The target is a bacterial HTH luxR-type domain-containing protein.

Target sequence: MKEWTLSPLEKTCLRWISRGRTVAEIASLEGKSVADIEGYLQRALAALEVRSTEEAIAKANLSEPE

Starting nanobody, numbered sequentially along the chain: EVQLVESGGGLVQAGGSLRLSCAASGFTFSKSFMYWYRQAPGKQRVVVASISSSGSADYSNSVKGRFTISRDNAKNTVYLQMNSLKPEDTAVYYCARIELRGGEVTYHWGQGTQVTVSS

Modelled complex:
Amino acid sequence: MKEWTLSPLEKTCLRWISRGRTVAEIASLEGKSVADIEGYLQRALAALEVRSTEEAIAKANLSEPE
Amino acid sequence: EVQLVESGGGLVQAGGSLRLSCAASGFTFSKSFMYWYRQAPGKQRVVVASISSSGSADYSNSVKGRFTISRDNAKNTVYLQMNSLKPEDTAVYYCARIELRGGEVTYHWGQGTQVTVSS
């Protein structure tokens, strides 16, 4: 986080995950392939230095409903 | 099997440049995001650059503007061009592929290549 800023798309993907969406649903919602959504999630996890989407959501403070 | 082989490291004076290469095999390279990590002595391995399957790059703040990640899908190779090197860039540099399963990541690492920047 401190050395790295998530892109808007990476934040959006994590936010959908926090709301219970599957990767397939996110792909449909964002107009992207499943592989791309997986890639954005991977990049977010790498940037936040965590090993799970649950940890990423907590560390990035993305649990808030909108 | 996933194999990642880094090369191009070495000893360089501060202000100098190096270009790292990572030859990849055992997966669909053109569809994968690729990453460069580094591990300084006594510290944890941290990501410094990433590149999407389409070539969109991101960097840590400590290397932004000095390092450039790129890829050549025809050669299954990812590169890290490192300019304006500083002694604090001294580390073993690793090429990585990340796999996401069930909300958890698994890393595939290369052997690493040593970069030493003298003052």

Nothing here has been measured: the structures and all effects on binding are a model's predictions.

## Mutant 1: I51E/I98N

The I51E/I98N mutant scores about level with the starting nanobody, which remains the template, the best design so far and the base for the next mutant. In the binder's CDR3, Ile98 rests against the target's Gln42 and hydrogen-bonds to it through the backbone, whereas Asn98 only grazes it. Position 51 in CDR2 hardly reaches the target's Arg43 with either side chain. The contacts don't explain why the loss at Gln42 has no net cost.

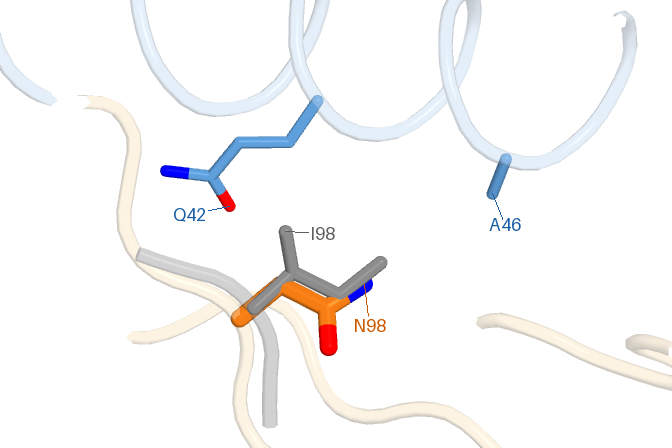
I98N near target Gln42 and Ala46, with the old side chain in gray, the new one in orange and target residues in blue. Here and below, any dashes link polar atoms that lie close in one sampled model; the text goes by what most predictions agree on, which may be fewer bonds.

## Mutant 2: S50R/Y107F

With S50R/Y107F, computed binding goes down sharply. In the template, Ser50 of CDR2 hydrogen-bonds to the target's Arg43, and Tyr107 of CDR3 lies against the target's Arg51. The mutant has no reliable pose to compare. A long, positive side chain next to Arg43 is a plausible culprit, though its effect can't be separated from losing the tyrosine hydroxyl.

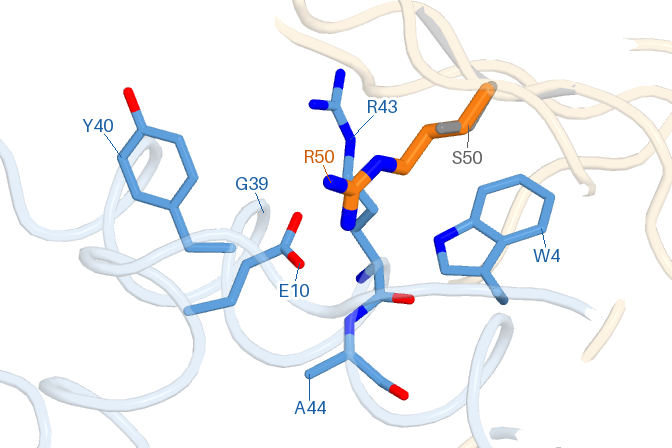
S50R laid onto the template's pose, with target residues including Trp4, Glu10 and Arg43.

## Mutant 3: D58E/Y107R

D58E/Y107R leaves the modelled interaction essentially unchanged, and neither mutation is kept. Asp58 in CDR2 touches the target's Trp4 and Arg43 but sits near another negative charge, the target's Glu10. Glu58 keeps both contacts and here avoids that close approach. Meanwhile, Arg107 trades the tyrosine's packing against target Arg51 for a hydrogen bond to the backbone of target Val50. Gains and losses may cancel.

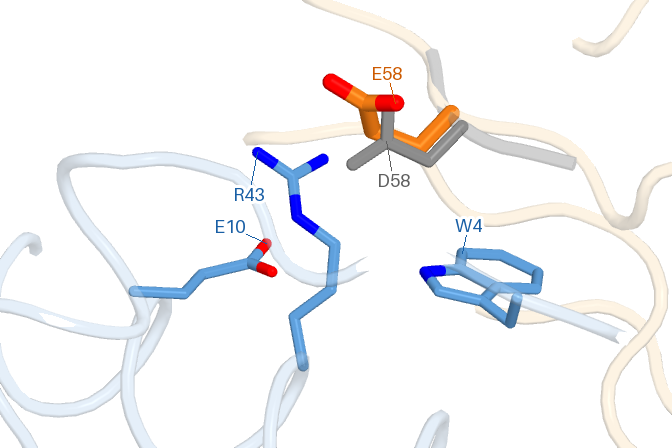
D58E beside target Trp4, Glu10 and Arg43.

## Mutant 4: D58S

D58S scores above the template and takes its place. Serine gives up the contact with the target's Trp4 but still leans on Arg43, and it brings no negative charge toward Glu10. Relief from that repulsion probably outweighs the lost packing. An acid can look like a natural partner for an arginine and still be a poor fit once the other neighbors are considered.

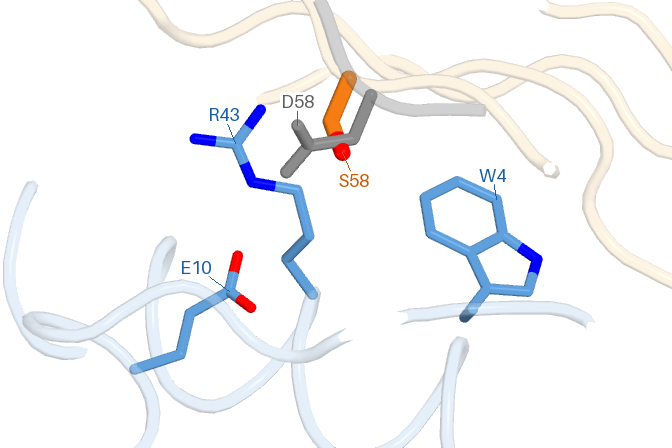
D58S with target Trp4, Glu10 and Arg43.

## Mutant 5: S58W/V105D

The modelled interaction gets much weaker with S58W/V105D, and the binder's placement becomes uncertain. Val105 in CDR3 normally nestles against the target's Leu45 and Arg51 and pairs backbones with the latter. Aspartate would put a charge against that greasy leucine, while tryptophan would need far more room than Ser58 beside target Arg43. Either could be responsible.

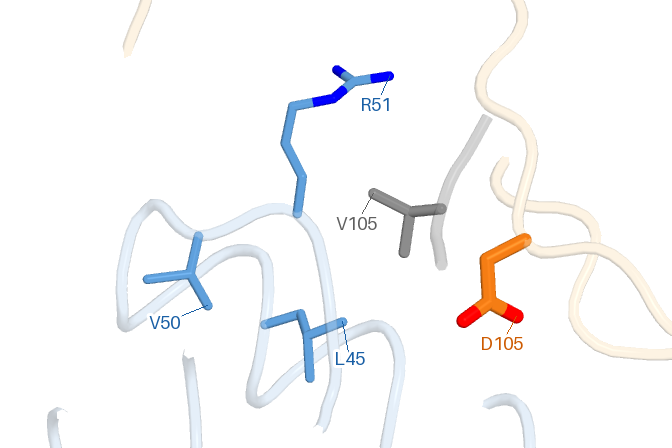
V105D overlaid on the template's pose, near target Leu45, Val50 and Arg51.

## Mutant 6: S53T/Y59M

Computed binding goes up with S53T/Y59M, and both CDR2 mutations join Ser58 in the template. The binder's Thr53 hydrogen-bonds to the target's Asp36 just as serine did, consistent with both carrying a hydroxyl. Met59, like the tyrosine before it, only brushes target Trp4. The contacts reveal neither the source of the gain nor which mutation supplies it.

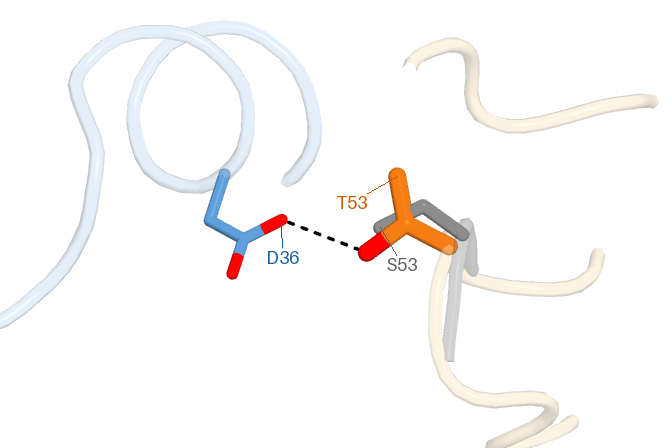
S53T next to target Asp36.

## Mutant 7: E99A/L100H

E99A/L100H scores far below the template. In CDR3, Glu99 has only a glancing contact with the target's Gln42, but Leu100 makes a hydrophobic contact with its Leu41. A flat, polar histidine may be a poor substitute there. With two changes and no dependable pose for the mutant, that remains an inference.

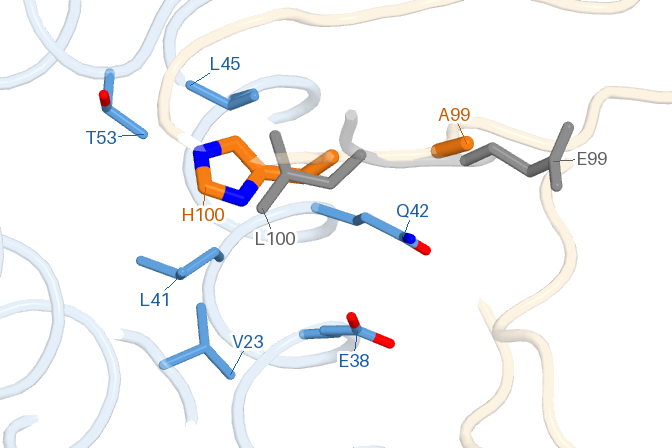
L100H and E99A among target residues including Glu38, Leu41, Gln42 and Leu45.

## Mutant 8: E104R

E104R makes little difference to computed binding, so the template keeps glutamate. Glu104 in CDR3 skims the target's Arg51 and Ser52, while Arg104 settles against that serine. Tolerance of a full charge reversal suggests that this side chain contributes little to the interface.

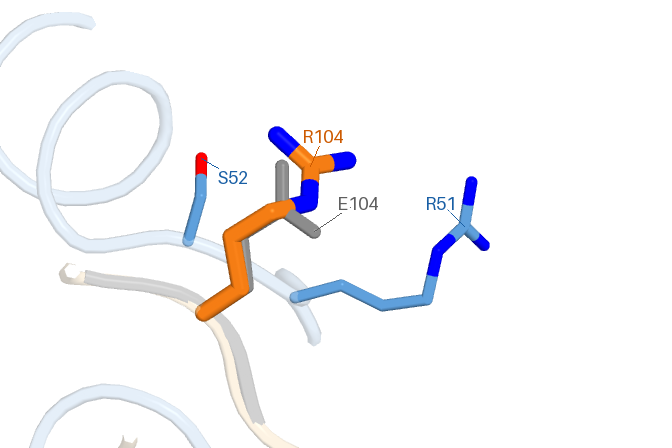
E104R alongside target Arg51 and Ser52.

## Mutant 9: S50Y/I51W

S50Y/I51W weakens the modelled interaction greatly. Two large aromatic residues replace the binder's Ser50, a hydrogen-bond partner of target Arg43, and Ile51, which scarcely meets that arginine. No convincing complex emerges. As in mutant 2, crowding at position 50 is a reasonable guess, although the tryptophan could also disturb the nanobody's own packing.

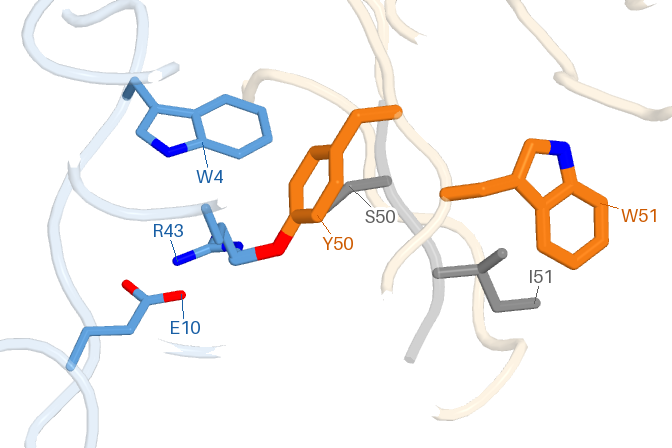
S50Y and I51W with target Trp4, Glu10 and Arg43.

## Mutant 10: S52D

The S52D mutant scores on a par with the template and is not carried forward. An aspartate in CDR2 might be expected to pair with the target's Arg43, but like the serine it stays at the fringe of that residue, adding only a faint touch on target Tyr40. Elsewhere, a backbone hydrogen bond from binder Ser62 to target Glu3 disappears. Opposite charges in the same neighborhood do not guarantee a salt bridge.

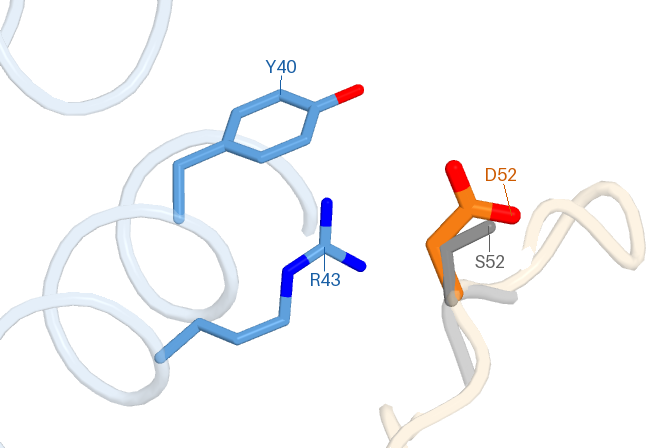
S52D near target Tyr40 and Arg43.

## Mutant 11: S50M

S50M alone sends computed binding far down. Methionine lacks the hydroxyl that Ser50 offers the target's Arg43, and the model can no longer place the binder with confidence. This isolates position 50 as sensitive. Arginine, tyrosine and methionine differ in chemistry but are all much larger than serine, so the site probably needs a small residue, a precisely placed hydrogen bond, or both.

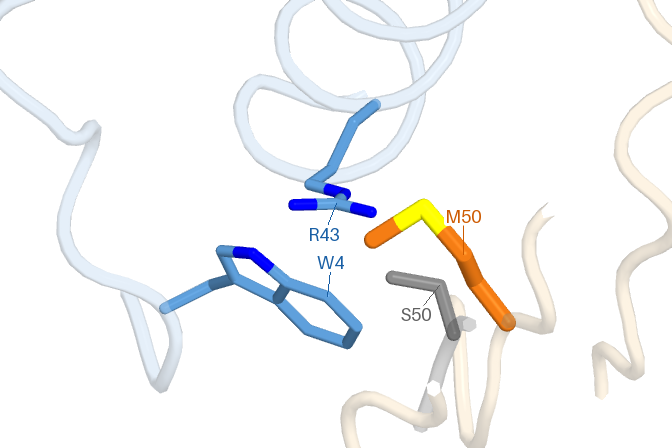
S50M beside target Trp4 and Arg43.

## Mutant 12: G103K

G103K scores below the template. Gly103 in CDR3 forms a backbone-to-backbone hydrogen bond with the target's Thr53. Lysine preserves it and adds packing and a salt bridge with target Glu54, while binder Leu100 gains a contact with target Glu38. These additions don't account for the decline. One possibility is that the loop prefers a backbone shape that comes more easily to glycine.

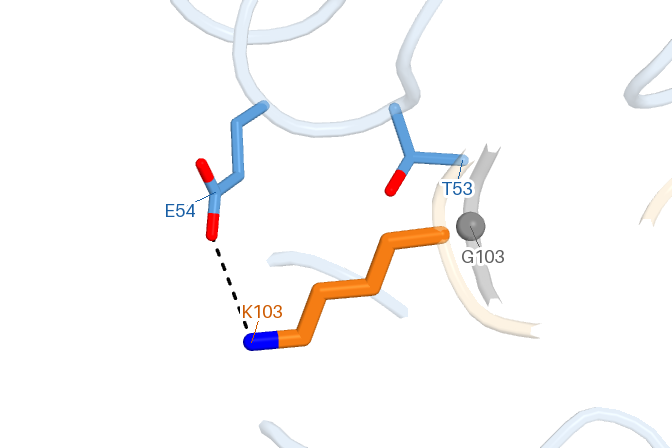
G103K with target Thr53 and Glu54.

## Mutant 13: L100I

With L100I, the modelled interaction becomes far weaker. The template's Leu100 sits against the target's Leu41, while the isoleucine version yields no trustworthy pose. The two side chains have the same size and similar hydrophobicity, but isoleucine branches closer to the backbone. Together with mutant 7, this suggests that leucine's particular shape matters, either for the contact or for the conformation of CDR3.

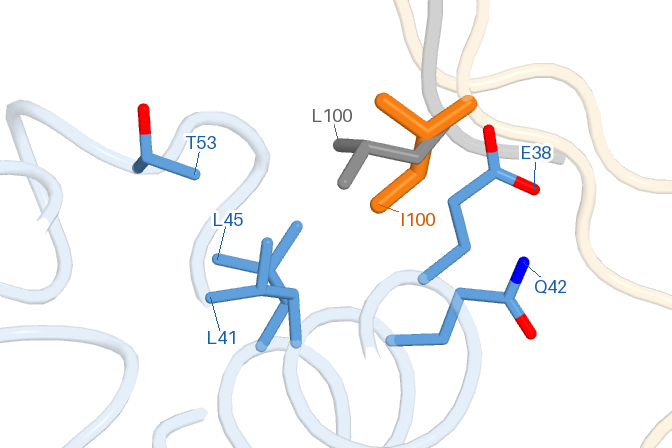
L100I among target residues including Glu38, Leu41 and Leu45.

## Mutant 14: I98Y/E104K

Computed binding falls steeply for I98Y/E104K, leaving the bound arrangement unresolved. Binder position 104, at the edge of the contact with target Arg51 and Ser52, has already accepted a positive charge. Suspicion therefore falls on Tyr98, whose ring may not fit where isoleucine meets target Gln42. The smaller asparagine is tolerated in mutant 1, which fits this reading without proving it.

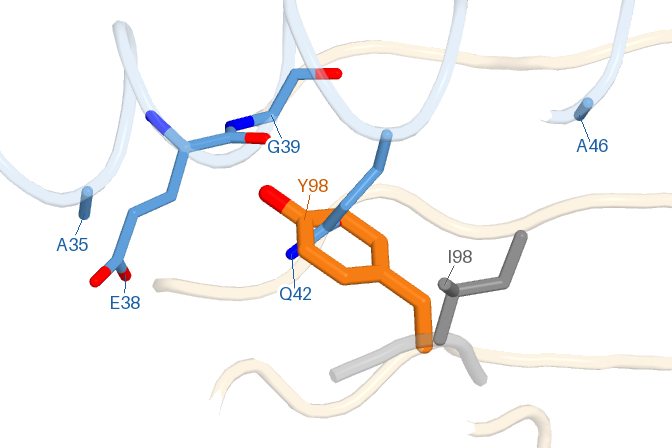
I98Y placed on the template's pose, with target residues including Glu38, Gly39 and Gln42.

## Mutant 15: T53S/S58E

The modelled interaction gets weaker with T53S/S58E. Binder position 53 keeps its hydrogen bond to target Asp36. Glu58 still touches target Arg43 but, unlike in mutant 3, comes close to the target's Glu10. Binder Ser50 gains packing against Arg43, while Asn61 and Ser62 lose hydrogen bonds to target Glu3. Renewed charge repulsion is a likely contributor, though the return to serine at 53 may matter too.

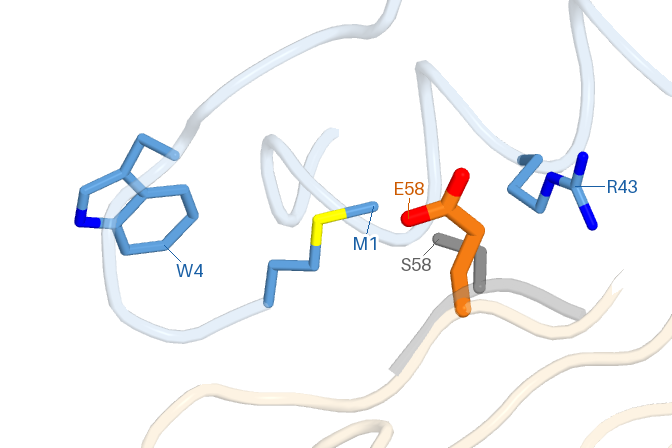
S58E near target Met1, Trp4 and Arg43.

## Mutant 16: K31S/R101S

K31S/R101S raises computed binding, and both mutations enter the template. Position 31 in CDR1 only skirts the target's Ala35 before and after, and position 101 in CDR3 has no lasting target contact in either form. Direct contacts thus offer no explanation. Removing long, positive side chains might alter overall electrostatics or loop behavior, but neither mutation can be credited alone.

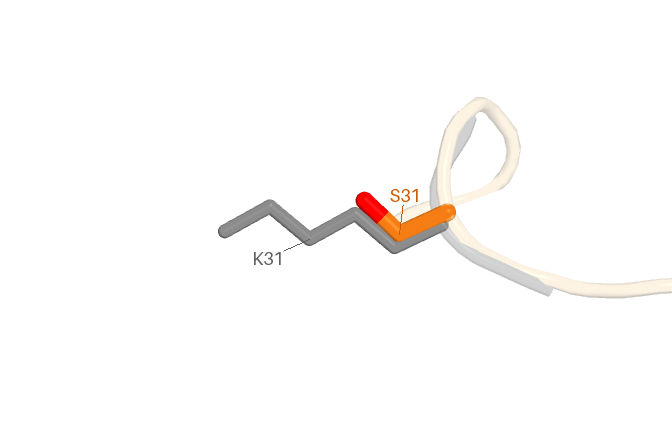
K31S, with no target residue close enough to be drawn.

## Mutant 17: I51E

On its own, I51E scores below the template and is dropped. Both side chains make only marginal contact with the target's Arg43, so the interface shows no cause. This isoleucine commonly faces into a nanobody's fold, where a charge would be unwelcome. If that is the cost here, the accompanying I98N or the earlier template may mask it in mutant 1.

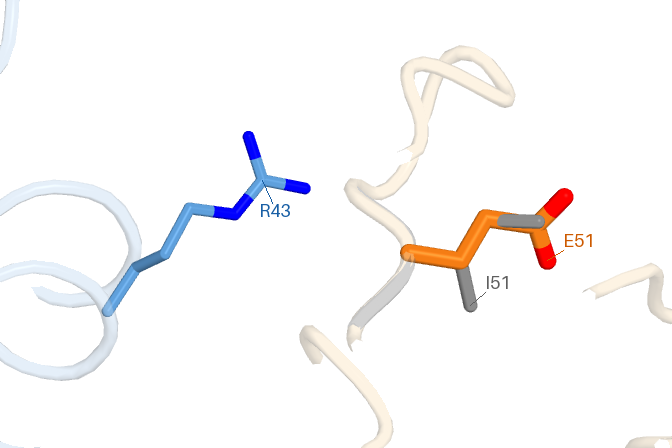
I51E beside target Arg43.

## What this target wants

The best design is mutant 16, which carries K31S/S53T/D58S/Y59M/R101S. It scores far above the starting nanobody, and its interface is predicted with confidence.

Final sequence: EVQLVESGGGLVQAGGSLRLSCAASGFTFSSSFMYWYRQAPGKQRVVVASISTSGSASMSNSVKGRFTISRDNAKNTVYLQMNSLKPEDTAVYYCARIELSGGEVTYHWGQGTQVTVSS

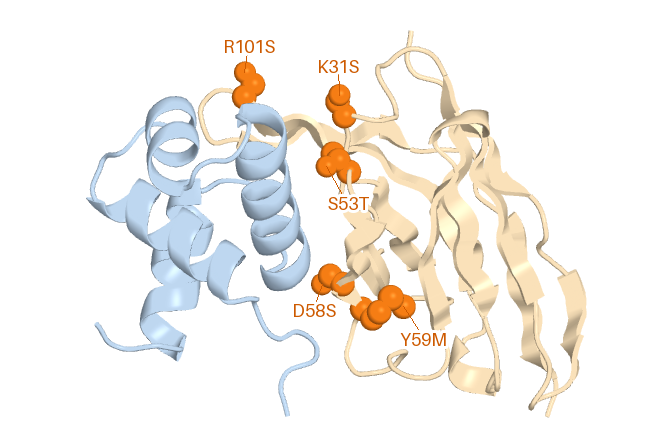
The final complex, with the target in pale blue, the binder in pale orange and side chains that differ from the start as orange spheres.

The predictions favor a binder that surrounds the target's Arg43 with aromatic and small polar residues. The binder's Phe33 and Tyr35 supply the rings, Ser50 and the backbone of Ser56 supply hydrogen bonds, and a small, neutral Ser58 lies alongside. A hydroxyl at binder position 53 reaches target Asp36. Framework residues Val47, Ser60, Asn61 and Ser62 hold the target's N-terminal stretch from Lys2 to Trp4. These framework positions, like 33, 35 and 56, are never mutated, so their roles rest on the modelled contacts alone.

In CDR3, the predictions favor leucine at 100 against target Leu41 and glycine at 103, whose backbone pairs with target Thr53. The best design also retains Ile98 against target Gln42, the compact, hydrophobic Val105 against target Leu45 and Arg51, and Tyr107 against the same arginine. Position 104 accepts either glutamate or arginine.

The clearest things to avoid, by these predictions, are a large side chain at binder position 50 and even a conservative swap to isoleucine at 100, followed by lysine at 103 and an acid at 51 or 58. Paired mutations also cast doubt on bulky rings at 58 or 98 and a negative charge at 105.